Side-chain changes in a nanobody designed against an Alteromonas protein

The target was a regulator of ribonuclease activity B domain-containing protein from a species of Alteromonas, possibly represented by a single domain.

Target sequence: MFFSLMAKAELFKRNTNGNLQVINALINAGSAPKNLHPIEHHFYCFEETCIEALKKKGEALGFKLANLGSNIEDGVVYWYGDLIKPEALGLSSINKTNIVMLQLAQDIGAEYDGWGTSVVK

Starting nanobody (VHH): QVQLQESGGGLVQAGGSLRLSCAGSGRIYDFPVMAWFRQAPGKEREFVSSIVMLSGSAVYRDSVKGRFTIARDNAANAVYLQMNSLKPEDTAVYYCAAISIRLRKHYWGQGTQVTVSS

The predicted pose of the binder on its target:
């Protein structure tokens, strides 16, 4: 049977349920949601060509790749990096970007591990 | 979410071959890497080989390079380990694993015994 659209829908639902909680936590910690925050989208890659693709495709979408590194866990090498863009804390905008990042990760064989940012007063 | 079932282990004389299979089920988009590990009695579990499911790119521990080949079949949601030129030091329980760094989890199969006699 096909890899189903149901699998993508379930992944999307899981990610968006947490976005409001993170935004509210930032506001409670003192963020002004209309100010630009250095929003980071976290990725893991399992081969170097995936990082190259993440950079190319992320830049085409207006993000910058940063915070690069690698690690080994139980003999498996992986690379990590963030796609970063300054943006306001908008739930609708972040939800839409989550879908884009999930599709990007699937296309290049990466894992997308959500987003985070610093408090901006 | 992922259930893994290994098969193909057994007893073989040194210099022989075995082919291990690992059939997987569950959410395939959650696990970009499949791997084989092994554990001999009294030793720590050690990495043998891994494969990136999207590309087929493979990594091997040095001691098995040229003798073992990992392969995947995405349609069957399966990985295989072809083991040639087996040595007594290859004797171990072999485990299939599905690996996700995001989930911070390895899902393991039950293991299959490989015994190489001299």
């Amino acid at each position: 049977m096909f890899f189903s659209l149901m699998a993508k829908a379930e992944l999307f639902k899981r990610n968006t349920n947490g976005n409001l909680q993170v935004i509210n936590a930032l506001i409670n910690a003192g963020s002004a949601p209309k100010n630009l925050h250095p929003i980071e989208h976290h990725f893991y890659c399992f081969e170097e060509t995936c990082i190259e693709a993440l950079k190319k495709k992320g830049e085409a979408l207006g993000f910058k790749l940063a915070n690069l590194g690698s690690n080994i866990e139980d003999g498996v090498v992986y690379w990590y990096g963030d796609l970063i863009k300054p943006e306001a804390l908008g739930l609708s905008s972040i939800n839409k970007t989550n879908i884009v990042m999930l599709q990007l990760a699937q296309d290049i064989g990466a894992e997308y591990d959500g987003w985070g940012t610093s408090v901006v007063k | 979410q992922v259930q893994l079932q290994e098969s193909g282990g057994g007893l073989v004389q040194a210099g022989g071959s075995l082919r291990l299979s690992c059939a997987g089920s569950g959410r395939i988009y959650d696990f970009p890497v499949m791997a084989w590990f092994r554990q001999a009695p009294g030793k720590e579990r050690e990495f043998v080989s891994s494969i990136v499911m999207l590309s087929g790119s493979a990594v091997y521990r040095d001691s098995v390079k040229g003798r073992f080949t990992i392969a995947r079949d995405n349609a069957a949601n399966a990985v295989y380990l072809q083991m040639n030129s087996l040595k007594p030091e290859d004797t171990a329980v072999y485990y299939c694993a599905a690996i996700s760094i995001r989930l911070r989890k390895h899902y393991w199969g039950q293991g299959t015994q490989v015994t190489v006699s001299s």

The site on the target combined a hydrophobic patch (Y44, F46, V76 and Y78) with acidic residues, including E47, E73, D74, E111 and D113. It lay largely on strands and loops, with helices contributing residues such as R14 and I108. Numbering is sequential along each chain and follows no antibody scheme. Every structure and every effect on binding described here came from computation, and none was measured.

Round 1. The change R104F replaced a CDR3 arginine that only grazed target Y44. The variant ranked lower than the starting design, which remained the reference, meaning the best design so far. Phenylalanine found no lasting partner, so it may have left a hydrophobic ring exposed.

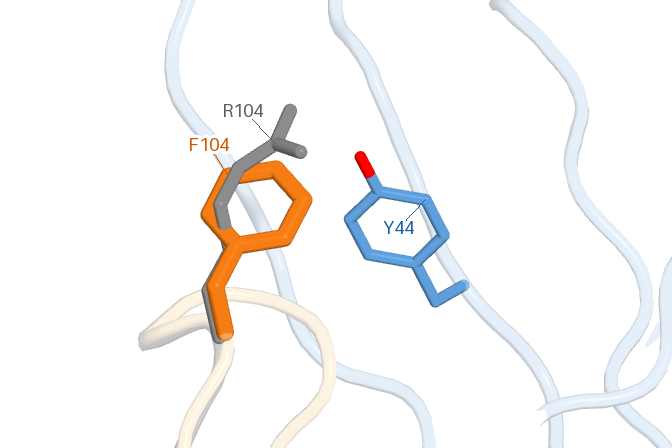
R104F near target Y44, with the old side chain gray, the new one orange and target residues blue. Throughout, dashed lines are the polar contacts of just the one model drawn; the text counts only contacts that most of the models share.

Round 2. I101Y altered a CDR3 residue that lay against target Y44, F46, E73 and Y78 and made a backbone hydrogen bond to E111. The modelled interface deteriorated sharply. Tyrosine kept those contacts, but binder H106 left target D74. The larger, more polar side chain probably fitted poorly among the aromatic rings.

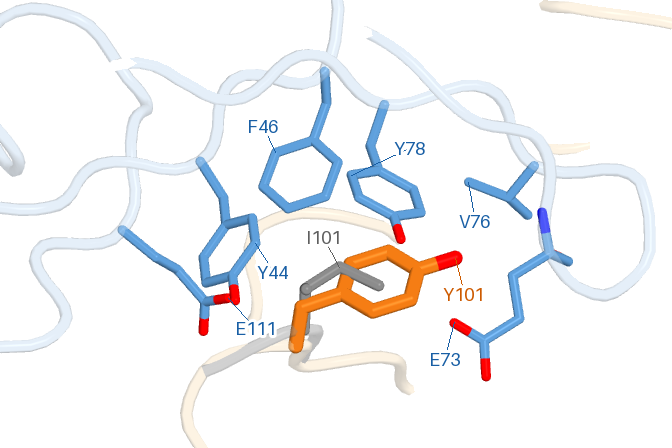
I101Y among target Y44, F46, Y78 and E111.

Round 3. In CDR2, S57T modified a serine in marginal contact with target E47. Predicted binding was essentially unchanged, and the reference stood. Threonine formed a hydrogen bond to E47, perhaps worth little more than the bonds to water it displaced.

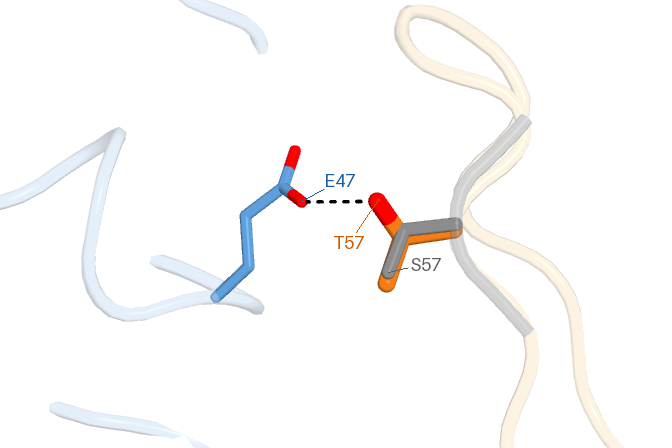
S57T beside target E47.

Round 4. V33L lengthened a CDR1 side chain resting on target F46. The change was predicted to strengthen binding and entered the reference. Leucine still met F46, while binder H106 lost contact with target D74. With no new partner gained, a closer fit against the ring was the likeliest explanation.

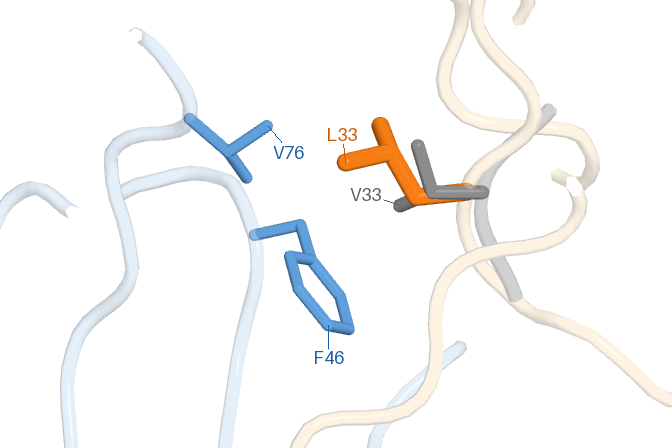
V33L with target F46 and V76.

Round 5. L33F put an aromatic ring in place of that leucine on target F46. This design ranked far lower. Phenylalanine touched both F46 and V76, but the nanobody shifted. Its H106 gained a hydrogen bond to target D74, whereas its F47, V52 and L54 parted from target V76, E47 and I108, respectively. The ring seemed to fit only at its neighbours' expense.

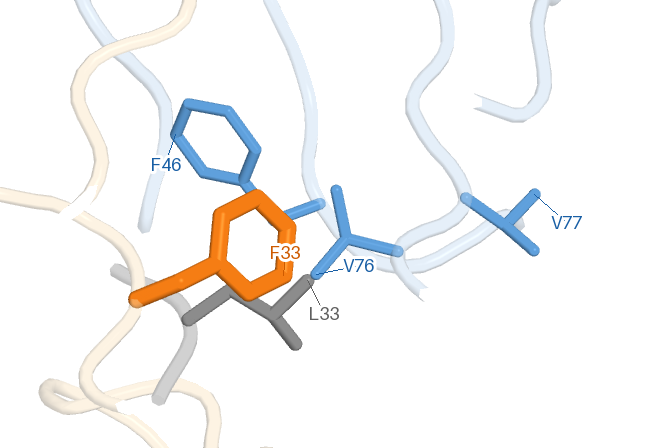
L33F with target F46, V76 and V77.

Round 6. P32R replaced the CDR1 proline lying against target F46 and E111. The ranking hardly moved, and proline was retained. Arginine contacted target F46, G109 and A110 and hydrogen-bonded to the A110 backbone, apparently an even trade.

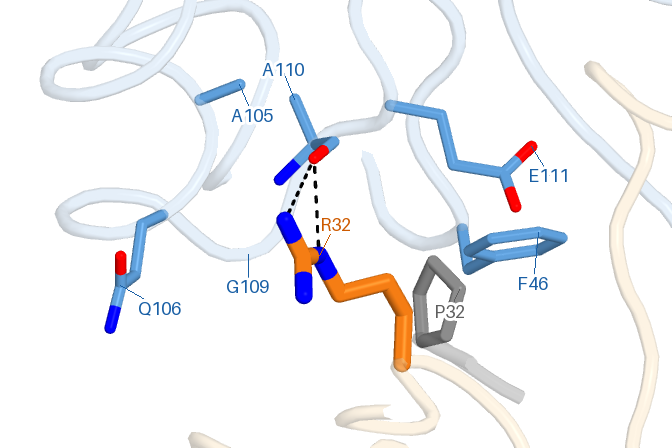
P32R near target F46, G109, A110 and E111.

Round 7. L33Y substituted tyrosine for the leucine on target F46. It was expected to reduce affinity greatly. Tyrosine touched F46 and V76, and binder I99 also reached target V76, but binder F47 lost it. As with phenylalanine, this suggested crowding.

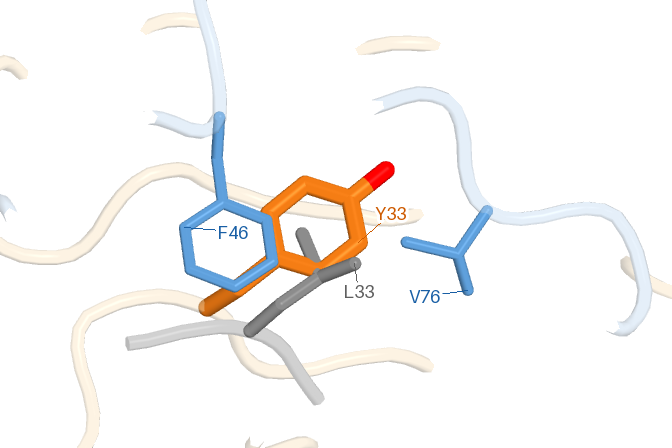
L33Y with target F46 and V76.

Round 8. I101L moved the branch point of the side chain contacting target Y44, F46 and Y78. The variant was predicted to bind worse. Leucine preserved these contacts and the backbone hydrogen bond to target E111, so the partners alone did not explain the loss. Together with I101Y, the result implied a preference for isoleucine's particular shape.

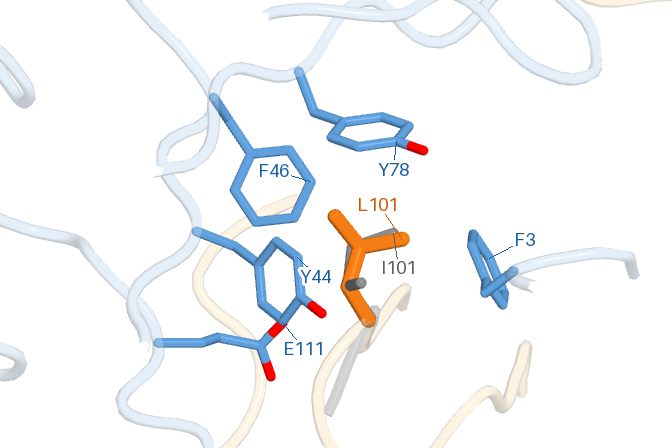
I101L among target Y44, F46, Y78 and E111, with the old binder laid onto the new pose.

Round 9. L103D placed an acid at a CDR3 position where leucine had no persistent target contact. The modelled interface improved, and the variant became the reference. Aspartate had no steady partner on the target either, but neighbouring binder R102 gained a salt bridge to target E111. The benefit may have come indirectly, through loop conformation.

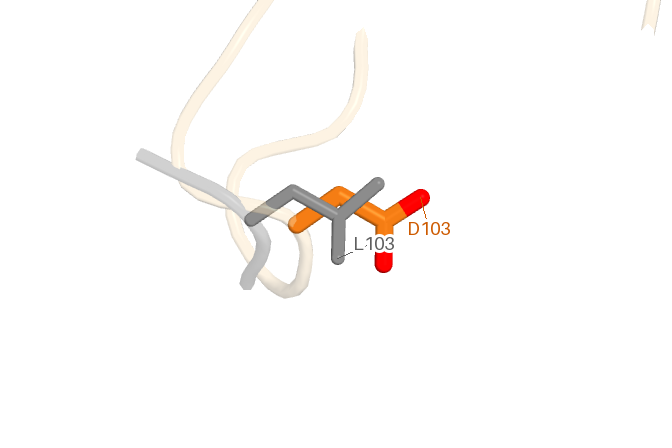
L103D, with no target residue close enough to draw.

Round 10. P32R was tried on the updated reference, where proline touched target F46, G109 and E111. It ranked far lower, and no reliable bound arrangement emerged from which to read contacts. Only L103D distinguished this variant from that of round 6, suggesting that tolerance in CDR1 depended on the sequence of CDR3.

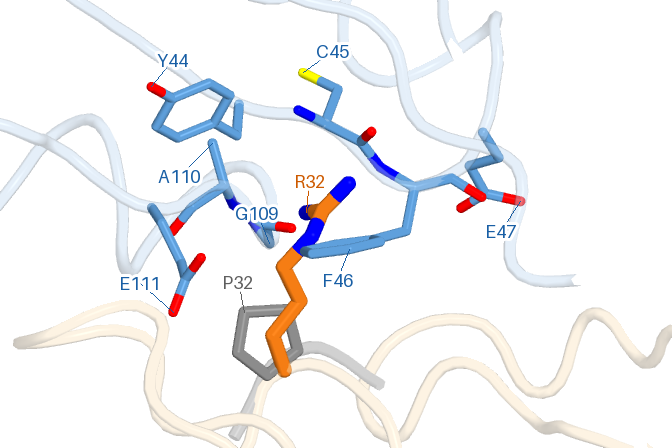
P32R laid onto the earlier design's pose, near target F46, G109 and E111.

Round 11. K105E reversed the charge of a CDR3 residue lacking any stable target contact. The change was expected to enhance affinity and was carried forward. Glutamate likewise stayed unengaged, while binder D30 formed a salt bridge with target R14. Any effect was presumably indirect, since simple charge attraction would not favor another acid near so acidic a site.

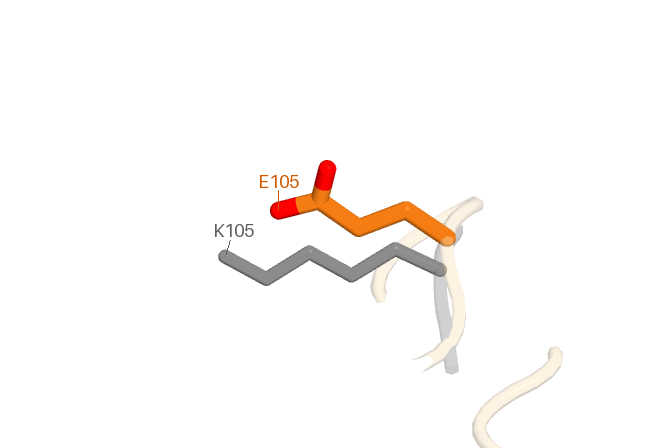
K105E, with no target residue within drawing range.

Round 12. S55N replaced the CDR2 serine hydrogen-bonded to target E47. It was predicted to weaken binding substantially. Asparagine lost that bond and merely brushed target F46 as the nanobody moved. Binder L33 gained target E73 and V76, and binder F47 gained target D74, but binder P32 left target F46 and G109, and the bridge to target R14 broke. The serine's short hydrogen-bonding side chain may have helped set the orientation.

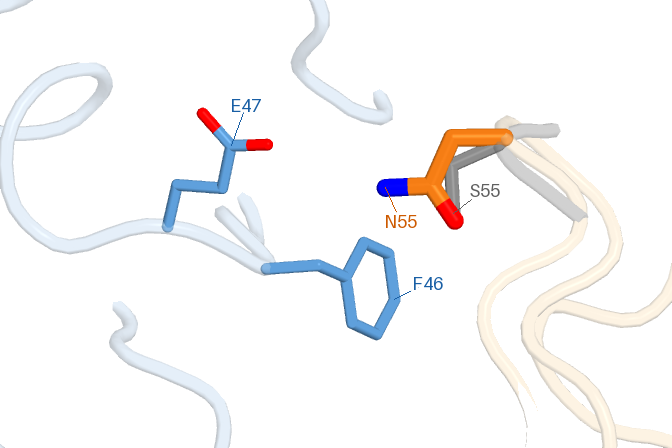
S55N near target F46 and E47, with the old binder laid onto the new pose.

Round 13. S57G removed a side chain that skimmed target E47. The variant ranked level with the reference and was not adopted. Glycine remained in faint contact with E47. The bridge from binder D30 to target R14 disappeared without evident cost, casting doubt on it as the source of the gain in round 11.

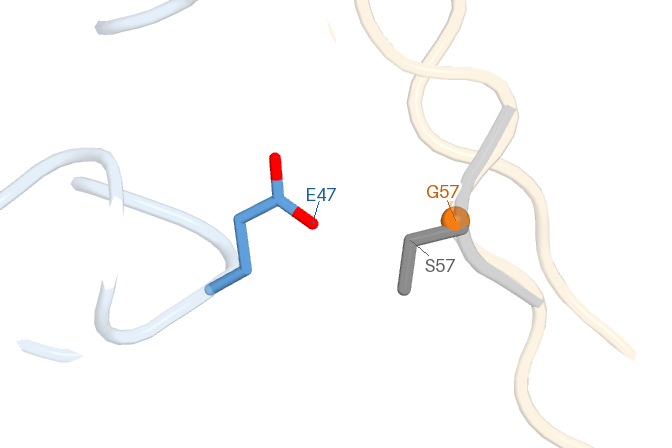
S57G beside target E47.

Round 14. S55W exchanged the serine bonded to target E47 for tryptophan. The design was predicted to bind much worse and could not be placed on the target with confidence. Both replacements at this position were consistent with a need for a small hydrogen-bond donor.

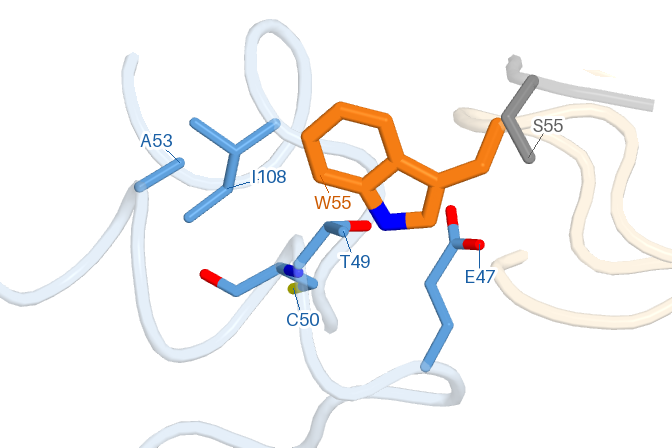
S55W laid onto the earlier design's pose, near target E47, T49, C50 and I108.

Round 15. S100Y enlarged the CDR3 serine that hydrogen-bonded to target E111. The modelled interface deteriorated markedly. Tyrosine leaned on E111 without that bond, and the nanobody was displaced. Among other rearrangements, binder R104 moved its salt bridge from target D113 to E73, and binder D30 traded target R14 for a hydrogen bond to Q106. Tyrosine's hydroxyl probably lay too far from the backbone to substitute for serine's.

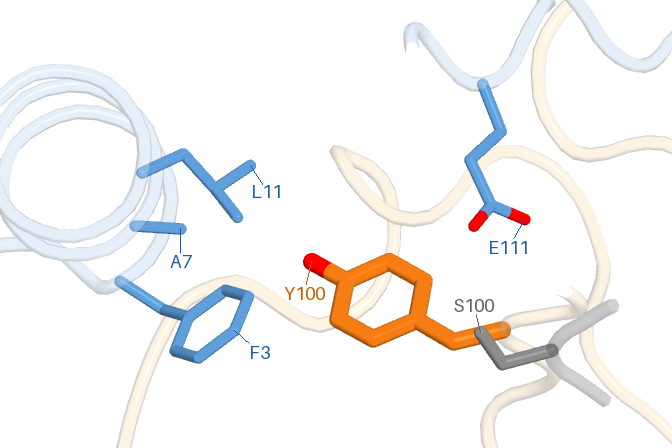
S100Y with target F3, A7, L11 and E111.

Round 16. R104K altered the arginine that by now formed a salt bridge with target D113. Expected affinity stayed about the same, and arginine was kept. Lysine made no sustained contact, so the bridge appeared dispensable. Taken with R104F on the earlier background, this suggested that a flexible, charged side chain mattered more than a specific partner.

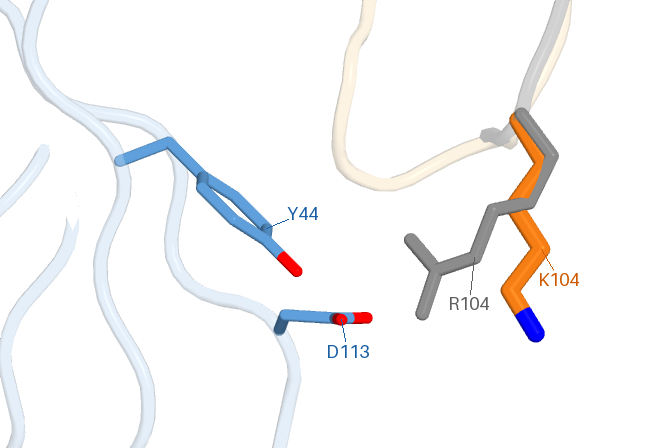
R104K near target Y44 and D113.

Round 17. L33R introduced a charge in place of the leucine on target F46. The variant ranked far lower. Arginine contacted F46 and V76 and hydrogen-bonded to the F46 backbone, but binder F47, V52 and I99 lost target G75, F46 and V76, respectively. Once more, a side chain larger than leucine appeared to disrupt the surrounding packing.

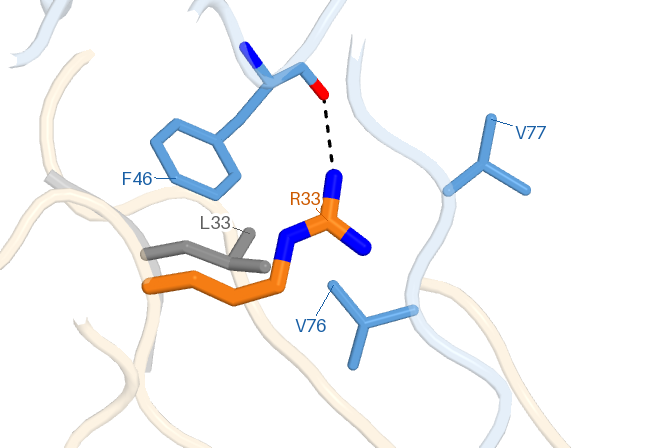
L33R with target F46, V76 and V77.

The best design was the reference established in round 11. It carried V33L, L103D and K105E, had a confidently modelled interface and was predicted to bind far better than the start.

Final sequence: QVQLQESGGGLVQAGGSLRLSCAGSGRIYDFPLMAWFRQAPGKEREFVSSIVMLSGSAVYRDSVKGRFTIARDNAANAVYLQMNSLKPEDTAVYYCAAISIRDREHYWGQGTQVTVSS

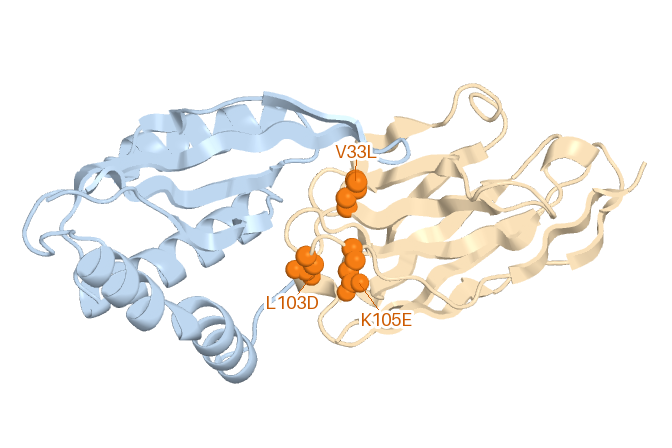
The final complex, with the target pale blue, the binder pale orange and side chains differing from the start as orange spheres.

Against this target, the predictions favored closely fitted aliphatic side chains on the hydrophobic patch: isoleucine at binder position 101 against target Y44, F46 and Y78, and leucine at binder position 33 against target F46. Binder P32, V52, I99 and framework F47 completed that packing, although the last three were never varied. Small hydrogen-bond donors were preferred at binder positions 55 and 100, where serines met target E47 and E111. Binder I101 and R102 also held target E111 through backbone hydrogen bonds, with R102 adding a salt bridge. Acids were favored at binder positions 103 and 105 despite making no steady contact, position 104 accepted arginine or lysine, and position 57 tolerated the small residues tried. The predictions disfavored aromatic residues or arginine at 33, leucine or tyrosine at 101, larger side chains at 55 and 100, phenylalanine at 104, and arginine at 32 once binder D103 was present.